Client: The site on this phage protein features a phenylalanine on a loop amid helices. What does an antibody Fv need to grip it?

Target: MNYEKYNGWSNYATWRINLELFSDMDVTDYFDELPTTEMLEEYVENVVFDYAGHFGLVEDYARAFLNNVNYYEILEHIKENYEHDKATENEE

Starting Fv: VH: EVKLVESGGGLVQPGGSLTLSCATSGFTSELAIEYWVRQTPEKRLEWVAYIFEIFGVTYYSDAVKGRFTISRDNAKNTLFLQMSRLKSEDTAVYYCARLEIRLKDYWGQGTSVTVSS VL: DVVMTQTPLSLPVSLGDQASISCRSSQSLLDSDGNNLLHWYLQKPGQSPKLLIYKASNRLSGVPDRFSGSGSGTDFTLKISRVEAEDLGVYFCSQSLKDSPPTFGGGTKLEIK

The two are predicted to dock like this:
């Protein structure tokens, strides 16, 4: 197992997808709940493949890129933010 | 705001070379496809080349394959089209364009290339 | 190469009219996922082309709902329900099949009568 990190994440693809799609998102507002990894994966695929299908072969390269994404790691970051926000609300 | 500005067009003799530049700024995403489309004097649009920025993957139309090279300098945020062995059929206005994730579509103003004896 | 044929070449209209533009491909544009890889661009006078509709029927953000795309396989239509002055220009269809070079149709000029 290769344990080298990219900016604190398991790999570049996971870091990039979190940065692009989730870092500025109000996740509980969008999903109305804490998502599953399957919900995260479906969301990411829908967003990416809407634009990738305009250029023939690009779809294959996009799929290869997304195969490297660790959705469990993204979900863990989302969970940490959700637990922090819930704790802050309880203090008020 | 995203801006694309082409430069480097001009008059060139058949068999000559020219490099087009497309300076990009203000982009909101690195998940983007960058490309060149040309418009002939007859006003027809032709795909020339594209690059998928994240992977550096390139694709060329059959009309230009082997003669043109698309590339990107990420430090300068500049897309290039290096053109060689130019033919009269390459005479066109060349547009650079960027399609970002969530289908944000951006185009430059175009730069004119004329290949004439 | 996939040949894209547009009709008409020129479409004169009065403001407020409906407009309909046809695009036909030499082979099916339906991919294995059920998507039609057909896209529409508008080039307004003096401007660069802009993507208007992707995958036959999906409008880009900011494109008015008076624009609608339809069709499947080899036959596609772009409709404008009430033409406004800002809609004038040349409309191009384009295909993006995985195993073929992308190509454009010859264009349809939407202009005032």
């Amino acid at each position: 197992m290769n344990y080298e990190k990219y900016n604190g994440w398991s790999n570049y693809a996971t870091w990039r997808i979190n940065l692009e799609l989730f870092s500025d998102m109000d996740v509980t507002d969008y999903f109305d709940e804490l998502p599953t990894t399957e919900m995260l994966e479906e969301y990411v695929e829908n967003v990416v493949f809407d634009y990738a299908g305009h250029f023939g072969l690009v779809e294959d390269y996009a799929r290869a890129f997304l195969n490297n994404v660790n959705y469990y790691e993204i979900l863990e970051h989302i969970k940490e933010n959700y637990e922090h926000d819930k704790a802050t609300e309880n203090e008020e | 705001e995203v801006k694309l500005v082409e430069s480097g067009g001009g008059l060139v003799q058949p068999g000559g070379s020219l490099t087009l530049s497309c300076a990009t700024s203000g982009f909101t995403s690195e998940l983007a496809i960058e490309y060149w489309v040309r418009q002939t004097p007859e006003k027809r649009l032709e795909w020339v080349a594209y690059i998928f920025e994240i992977f550096g993957v390139t694709y060329y139309s059959d009309a230009v394959k082997g003669r043109f090279t698309i590339s990107r300098d990420n430090a300068k945020n500049t897309l290039f089209l290096q053109m060689s062995r130019l033919k009269s059929e390459d005479t066109a206005v060349y547009y650079c364009a960027r399609l970002e994730i969530r289908l944000k579509d951006y185009w430059g103003q175009g730069t004119s290339v004329t290949v004439s004896s | 190469d996939v040949v894209m044929t547009q009709t008409p070449l020129s479409l004169p209209v009065s403001l407020g009219d409906q407009a309909s533009i046809s695009c036909r491909s030499s082979q099916s544009l339906l991919d294995s996922d059920g998507n039609n890889l057909l896209h529409w661009y508008l080039q307004k006078p003096g401007q660069s082309p802009k993507l208007l509709i992707y995958k036959a029927s999906n409008r880009l953000s900011g494109v008015p709902d008076r624009f609608s795309g339809s069709g499947s396989g080899t036959d596609f239509t772009l409709k404008i329900s009430r033409v406004e002055a800002e809609d004038l220009g040349v409309y191009f269809c384009s295909q993006s099949l995985k195993d073929s070079p992308p190509t454009f149709g010859g264009g349809t000029k939407l202009e005032i009568k």

Consultant: That residue is target F55, which the Fv surrounds with VH I33, Y35, W47 and Y50, numbering each chain sequentially. All structures and binding effects here come from computational prediction, not laboratory measurement.

Client: In round one, could VH F52L + VH R102S + VL K98R weaken the interaction?

Consultant: VH F52 touches target Y51 and V58, VH R102 grazes the target, and VL K98 forms a salt bridge with target D60. Yes, binding is predicted to weaken sharply. No reliable pose emerges, so no single mutation can be blamed.

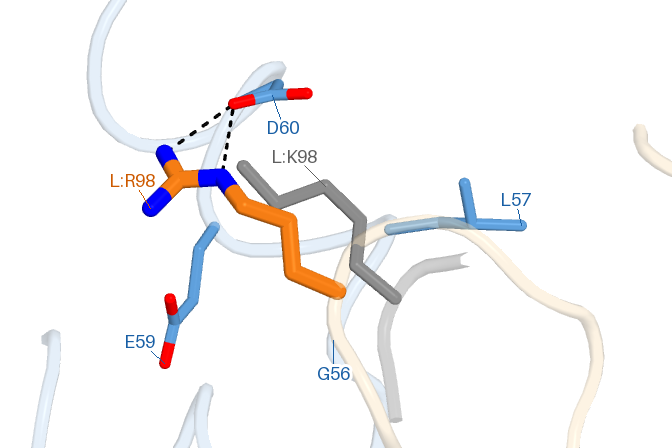
VL K98R, with the old side chain gray, the new one orange, and target G56, L57, E59 and D60 blue. Here and below, any dashes link polar atoms that lie close in one sampled model; the text counts only contacts that most of the models share.

Client: I'm thinking about VH L31Y. Worth it?

Consultant: The leucine rests against target R16 and E20. Probably not; binding is predicted to fall. Tyrosine keeps both and reaches target Y51, but VH I101 loses its contact there. The larger ring may disturb that packing, despite gains nearby.

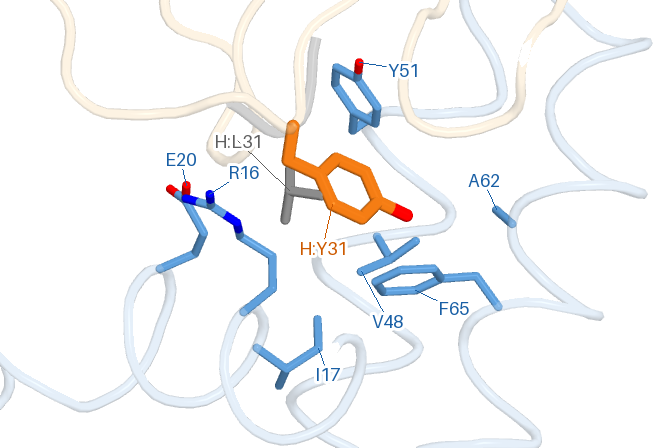
VH L31Y beside target R16, E20 and Y51.

Client: Could VH I33L give a tighter hold?

Consultant: The isoleucine meets target Y51 and F55. No, the modelled hold stays similar. Leucine keeps only target F55, while VL H39 gains a hydrogen bond to the backbone of target H54. Such shifts may cancel out.

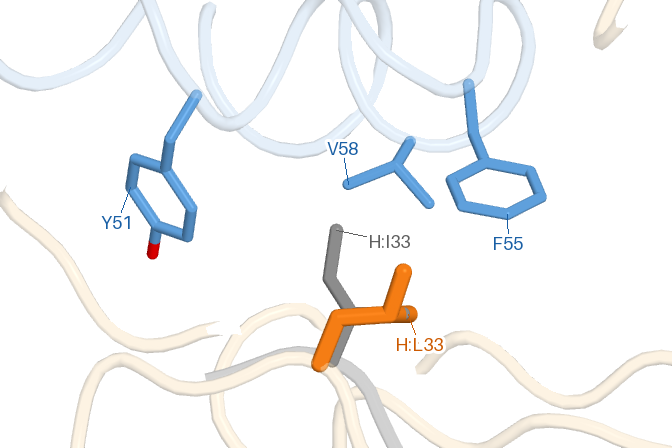
VH I33L with target Y51, F55 and V58.

Client: Could VH L31R + VH F55V + VH R102I weaken binding?

Consultant: VH L31 touches target R16 and E20, VH F55 covers target Y61, A62 and F65, and VH R102 makes only glancing contact. Yes, a large loss is predicted, with no dependable pose. Arginine might repel target R16, or valine underfill the aromatic patch, but neither is tested alone.

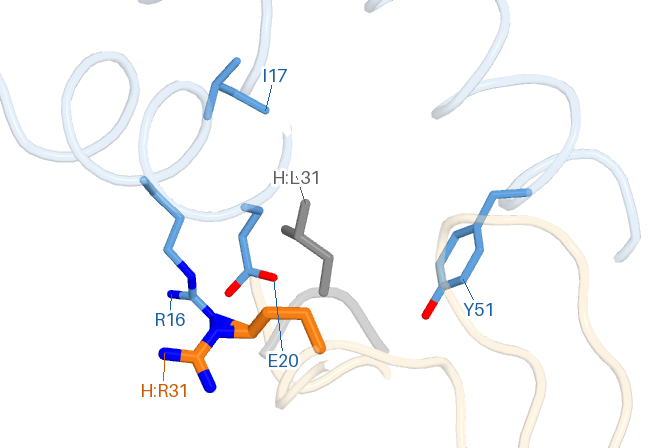
VH L31R near target R16, I17, E20 and Y51.

Client: Is VL K98Y worth making?

Consultant: The lysine lies along target G56 and L57 and pairs with D60. Probably not; weaker binding is expected. Tyrosine touches all three and hydrogen-bonds to target D60, but a neutral hydroxyl seems a poor substitute for lysine's salt bridge.

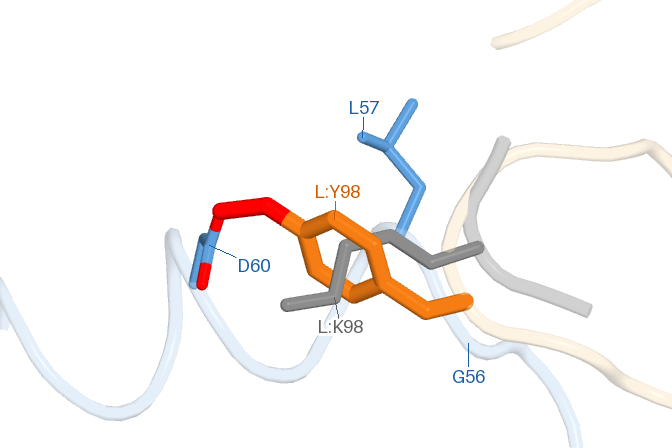
VL K98Y with target G56, L57 and D60.

Client: Could VH Y35L + VH Y50M + VL K98H tighten the grip?

Consultant: Both tyrosines contact target F55, VH Y50 also meets target V58, and the lysine pairs with target D60. No, the predicted grip is looser. Leucine makes no lasting contact, methionine keeps only target F55, and histidine trades the salt bridge for a hydrogen bond to target E59. Any of these could contribute.

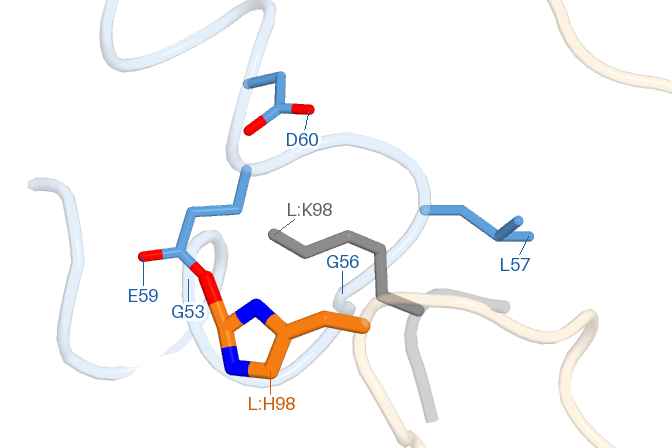
VL K98H beside target G56, E59 and D60.

Client: Might VH V57I weaken the interaction?

Consultant: The valine leans on target Y61. Unlikely; predicted binding stays similar. Isoleucine meets the same ring, so its extra carbon apparently adds little. The starting design remains the parent sequence.

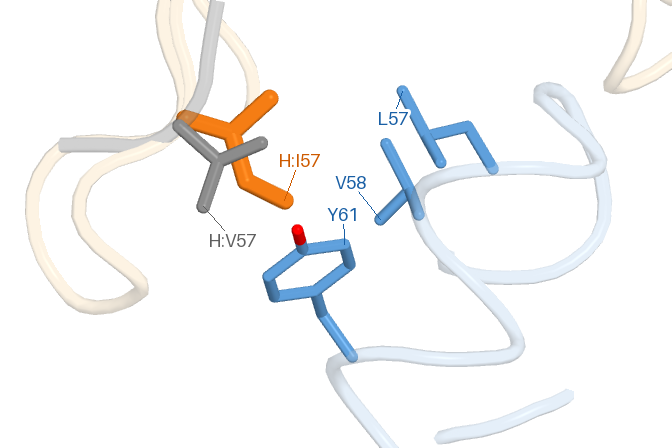
VH V57I with target L57, V58 and Y61.

Client: What about VH I54V? Worth it?

Consultant: This CDR-H2 isoleucine touches target Y12 and F65. Probably, yes; a gain in binding is predicted. Valine keeps target F65, while VH F55 gains target V48, VH V57 gains target L57, and the VH L31 backbone bonds to target Y51. A smaller side chain may let the loop settle better. This becomes the parent sequence.

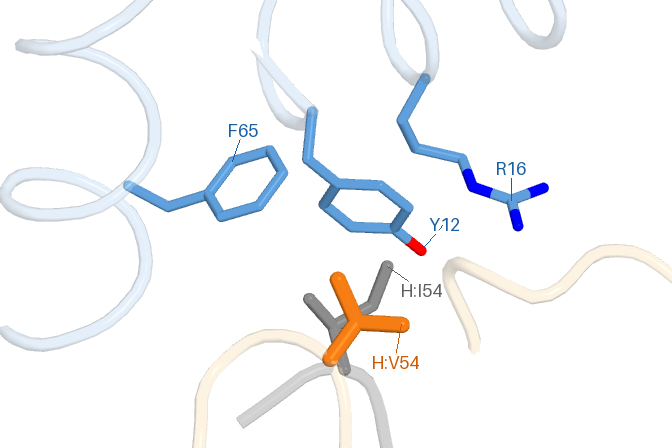
VH I54V near target Y12, R16 and F65.

Client: Could VH L31Y + VL Y54F + VL P102N give a firmer hold?

Consultant: The leucine contacts target R16, E20 and Y51, the framework tyrosine target D50, and the proline target F55. No, a far looser hold is computed, without a trustworthy pose. VH L31Y is already unfavorable alone, but each mutation's share here is unknown.

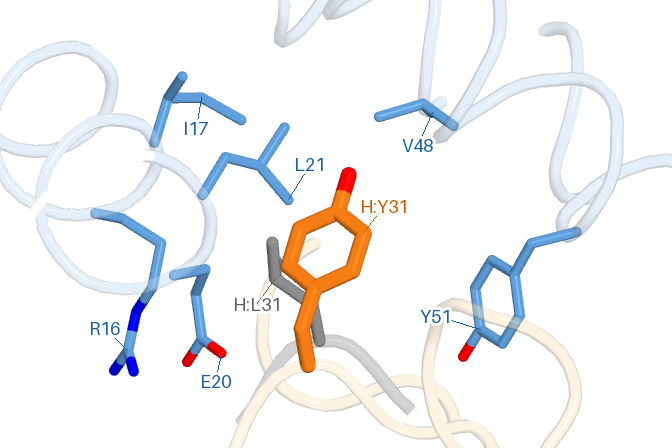
VH L31Y with target R16, E20, L21 and Y51.

Client: Could VH L31K + VL S96H + VL P102M weaken binding?

Consultant: The leucine and proline have the contacts just described, and the serine hydrogen-bonds to the backbone of target H54. Yes, a steep drop is predicted. The pose is uncertain, so crowding of the target's loop by a bulkier CDR-L3 is only a guess.

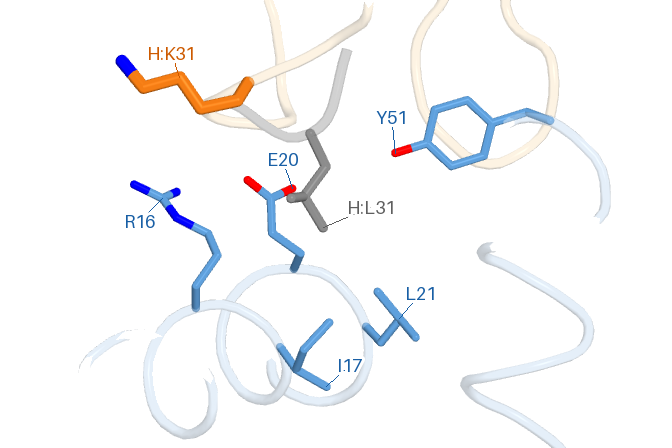
VH L31K laid onto the earlier design's pose, near target R16, E20 and Y51.

Client: Would VL D33N be worthwhile?

Consultant: This CDR-L1 aspartate sits near target E59, another negative charge. Not for binding; no change is expected. Asparagine only brushes target E59 and R63, suggesting the repulsion costs little. The parent sequence stays.

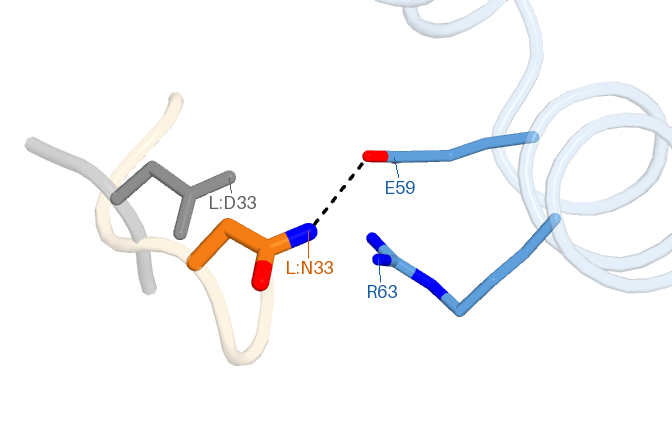
VL D33N with target E59 and R63.

Client: Could VH Y50W tighten the hold?

Consultant: The tyrosine lies against target F55 and V58. No, the modelled hold loosens. Tryptophan adds target L57, but the contacts that arrive with VH I54V disappear. Its bulk probably pushes neighboring residues out of place.

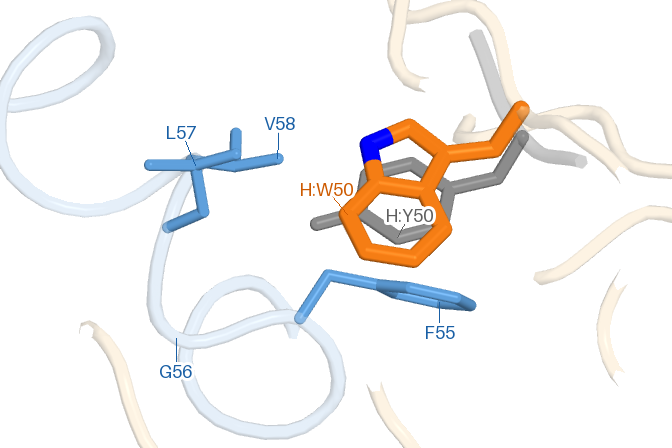
VH Y50W beside target F55, G56, L57 and V58.

Client: Could VH T58I + VH L99F + VL D33N weaken the interaction?

Consultant: The threonine has no stable target contact, the CDR-H3 leucine touches target H54, and the aspartate faces target E59. Unlikely; predicted binding strengthens, and all three join the parent sequence. Phenylalanine spans target H54 and Y51, bonding to the latter through its backbone. Asparagine now hydrogen-bonds to target E59, while isoleucine stays off the interface. Aromatic packing is a plausible explanation, but this round cannot separate the contributions.

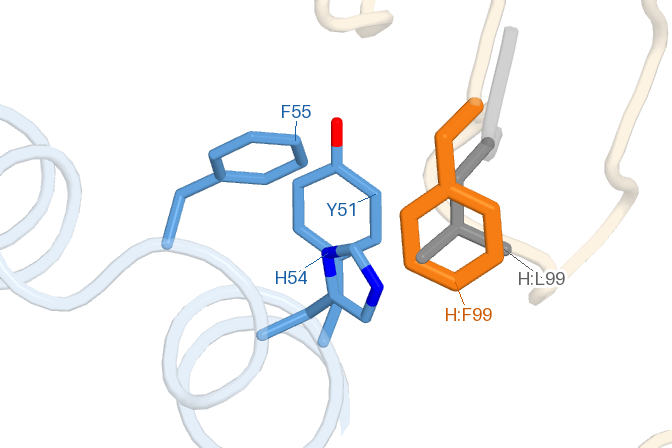
VH L99F with target Y51, H54 and F55.

Client: I'm considering VH Y59H + VH F99R + VL K55A. Worth it?

Consultant: The tyrosine touches target L57, the phenylalanine target Y51 and H54, and the lysine target G53 and D50, with a salt bridge to the latter. Probably not; binding is predicted to plunge. Histidine and alanine lose steady contact, and arginine retains only target Y51. Lost packing and lost charge pairing may both matter.

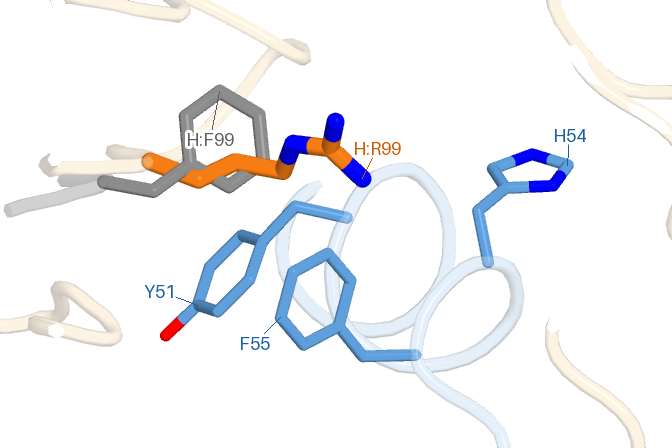
VH F99R near target Y51, H54 and F55.

Client: Could VH F52H give a tighter hold?

Consultant: In the parent sequence, this phenylalanine touches only target Y51. Yes, a tighter hold is predicted, and the mutation is kept. Histidine stays against target Y51, adds a hydrogen bond to it and regains target V58. A compact polar ring probably suits tyrosine, which offers both a flat face and a hydroxyl.

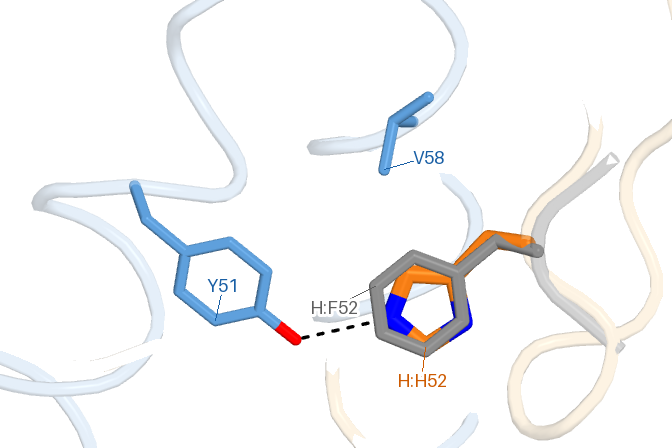
VH F52H with target Y51 and V58.

Client: Which design is best overall?

Consultant: The one carrying VH F52H + VH I54V + VH T58I + VH L99F + VL D33N. It is predicted to bind far better than the start, with a confidently modelled interface.

Its sequence: VH: EVKLVESGGGLVQPGGSLTLSCATSGFTSELAIEYWVRQTPEKRLEWVAYIHEVFGVIYYSDAVKGRFTISRDNAKNTLFLQMSRLKSEDTAVYYCARFEIRLKDYWGQGTSVTVSS VL: DVVMTQTPLSLPVSLGDQASISCRSSQSLLDSNGNNLLHWYLQKPGQSPKLLIYKASNRLSGVPDRFSGSGSGTDFTLKISRVEAEDLGVYFCSQSLKDSPPTFGGGTKLEIK

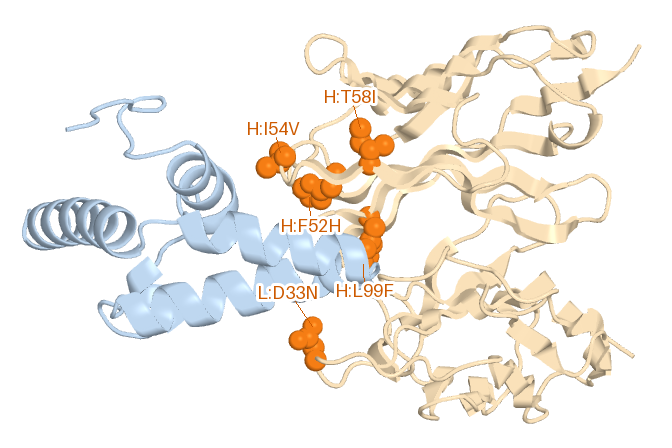
The whole final complex, with the target pale blue, the binder pale orange, and side chains that differ from the start as orange spheres.

Client: So what does this target want from a binder?

Consultant: The predictions favor a closely fitted hydrophobic core with polar contacts around it. Target F55 is enclosed by VH I33, W47 and Y50 and VL P102. Target Y51 appears to suit a hydrogen-bonding ring at VH 52, while phenylalanine at VH 99, favored as part of a combination, links it to target H54. Around target Y61 and F65, the preferred arrangement is aromatic VH F55 beside a small valine at VH 54. At the edges, the best design keeps VL K98 paired with target D60, VL K55 bonded to the target backbone, and VH L31 against target R16 and E20.

Similar aliphatic swaps at VH 33 and 57 make little predicted difference. The predictions disfavor tyrosine at VH 31 or VL 98 and tryptophan at VH 50, even though the larger rings can add contacts. Every tested combination that replaces an aromatic contact residue alongside other mutations also fares worse.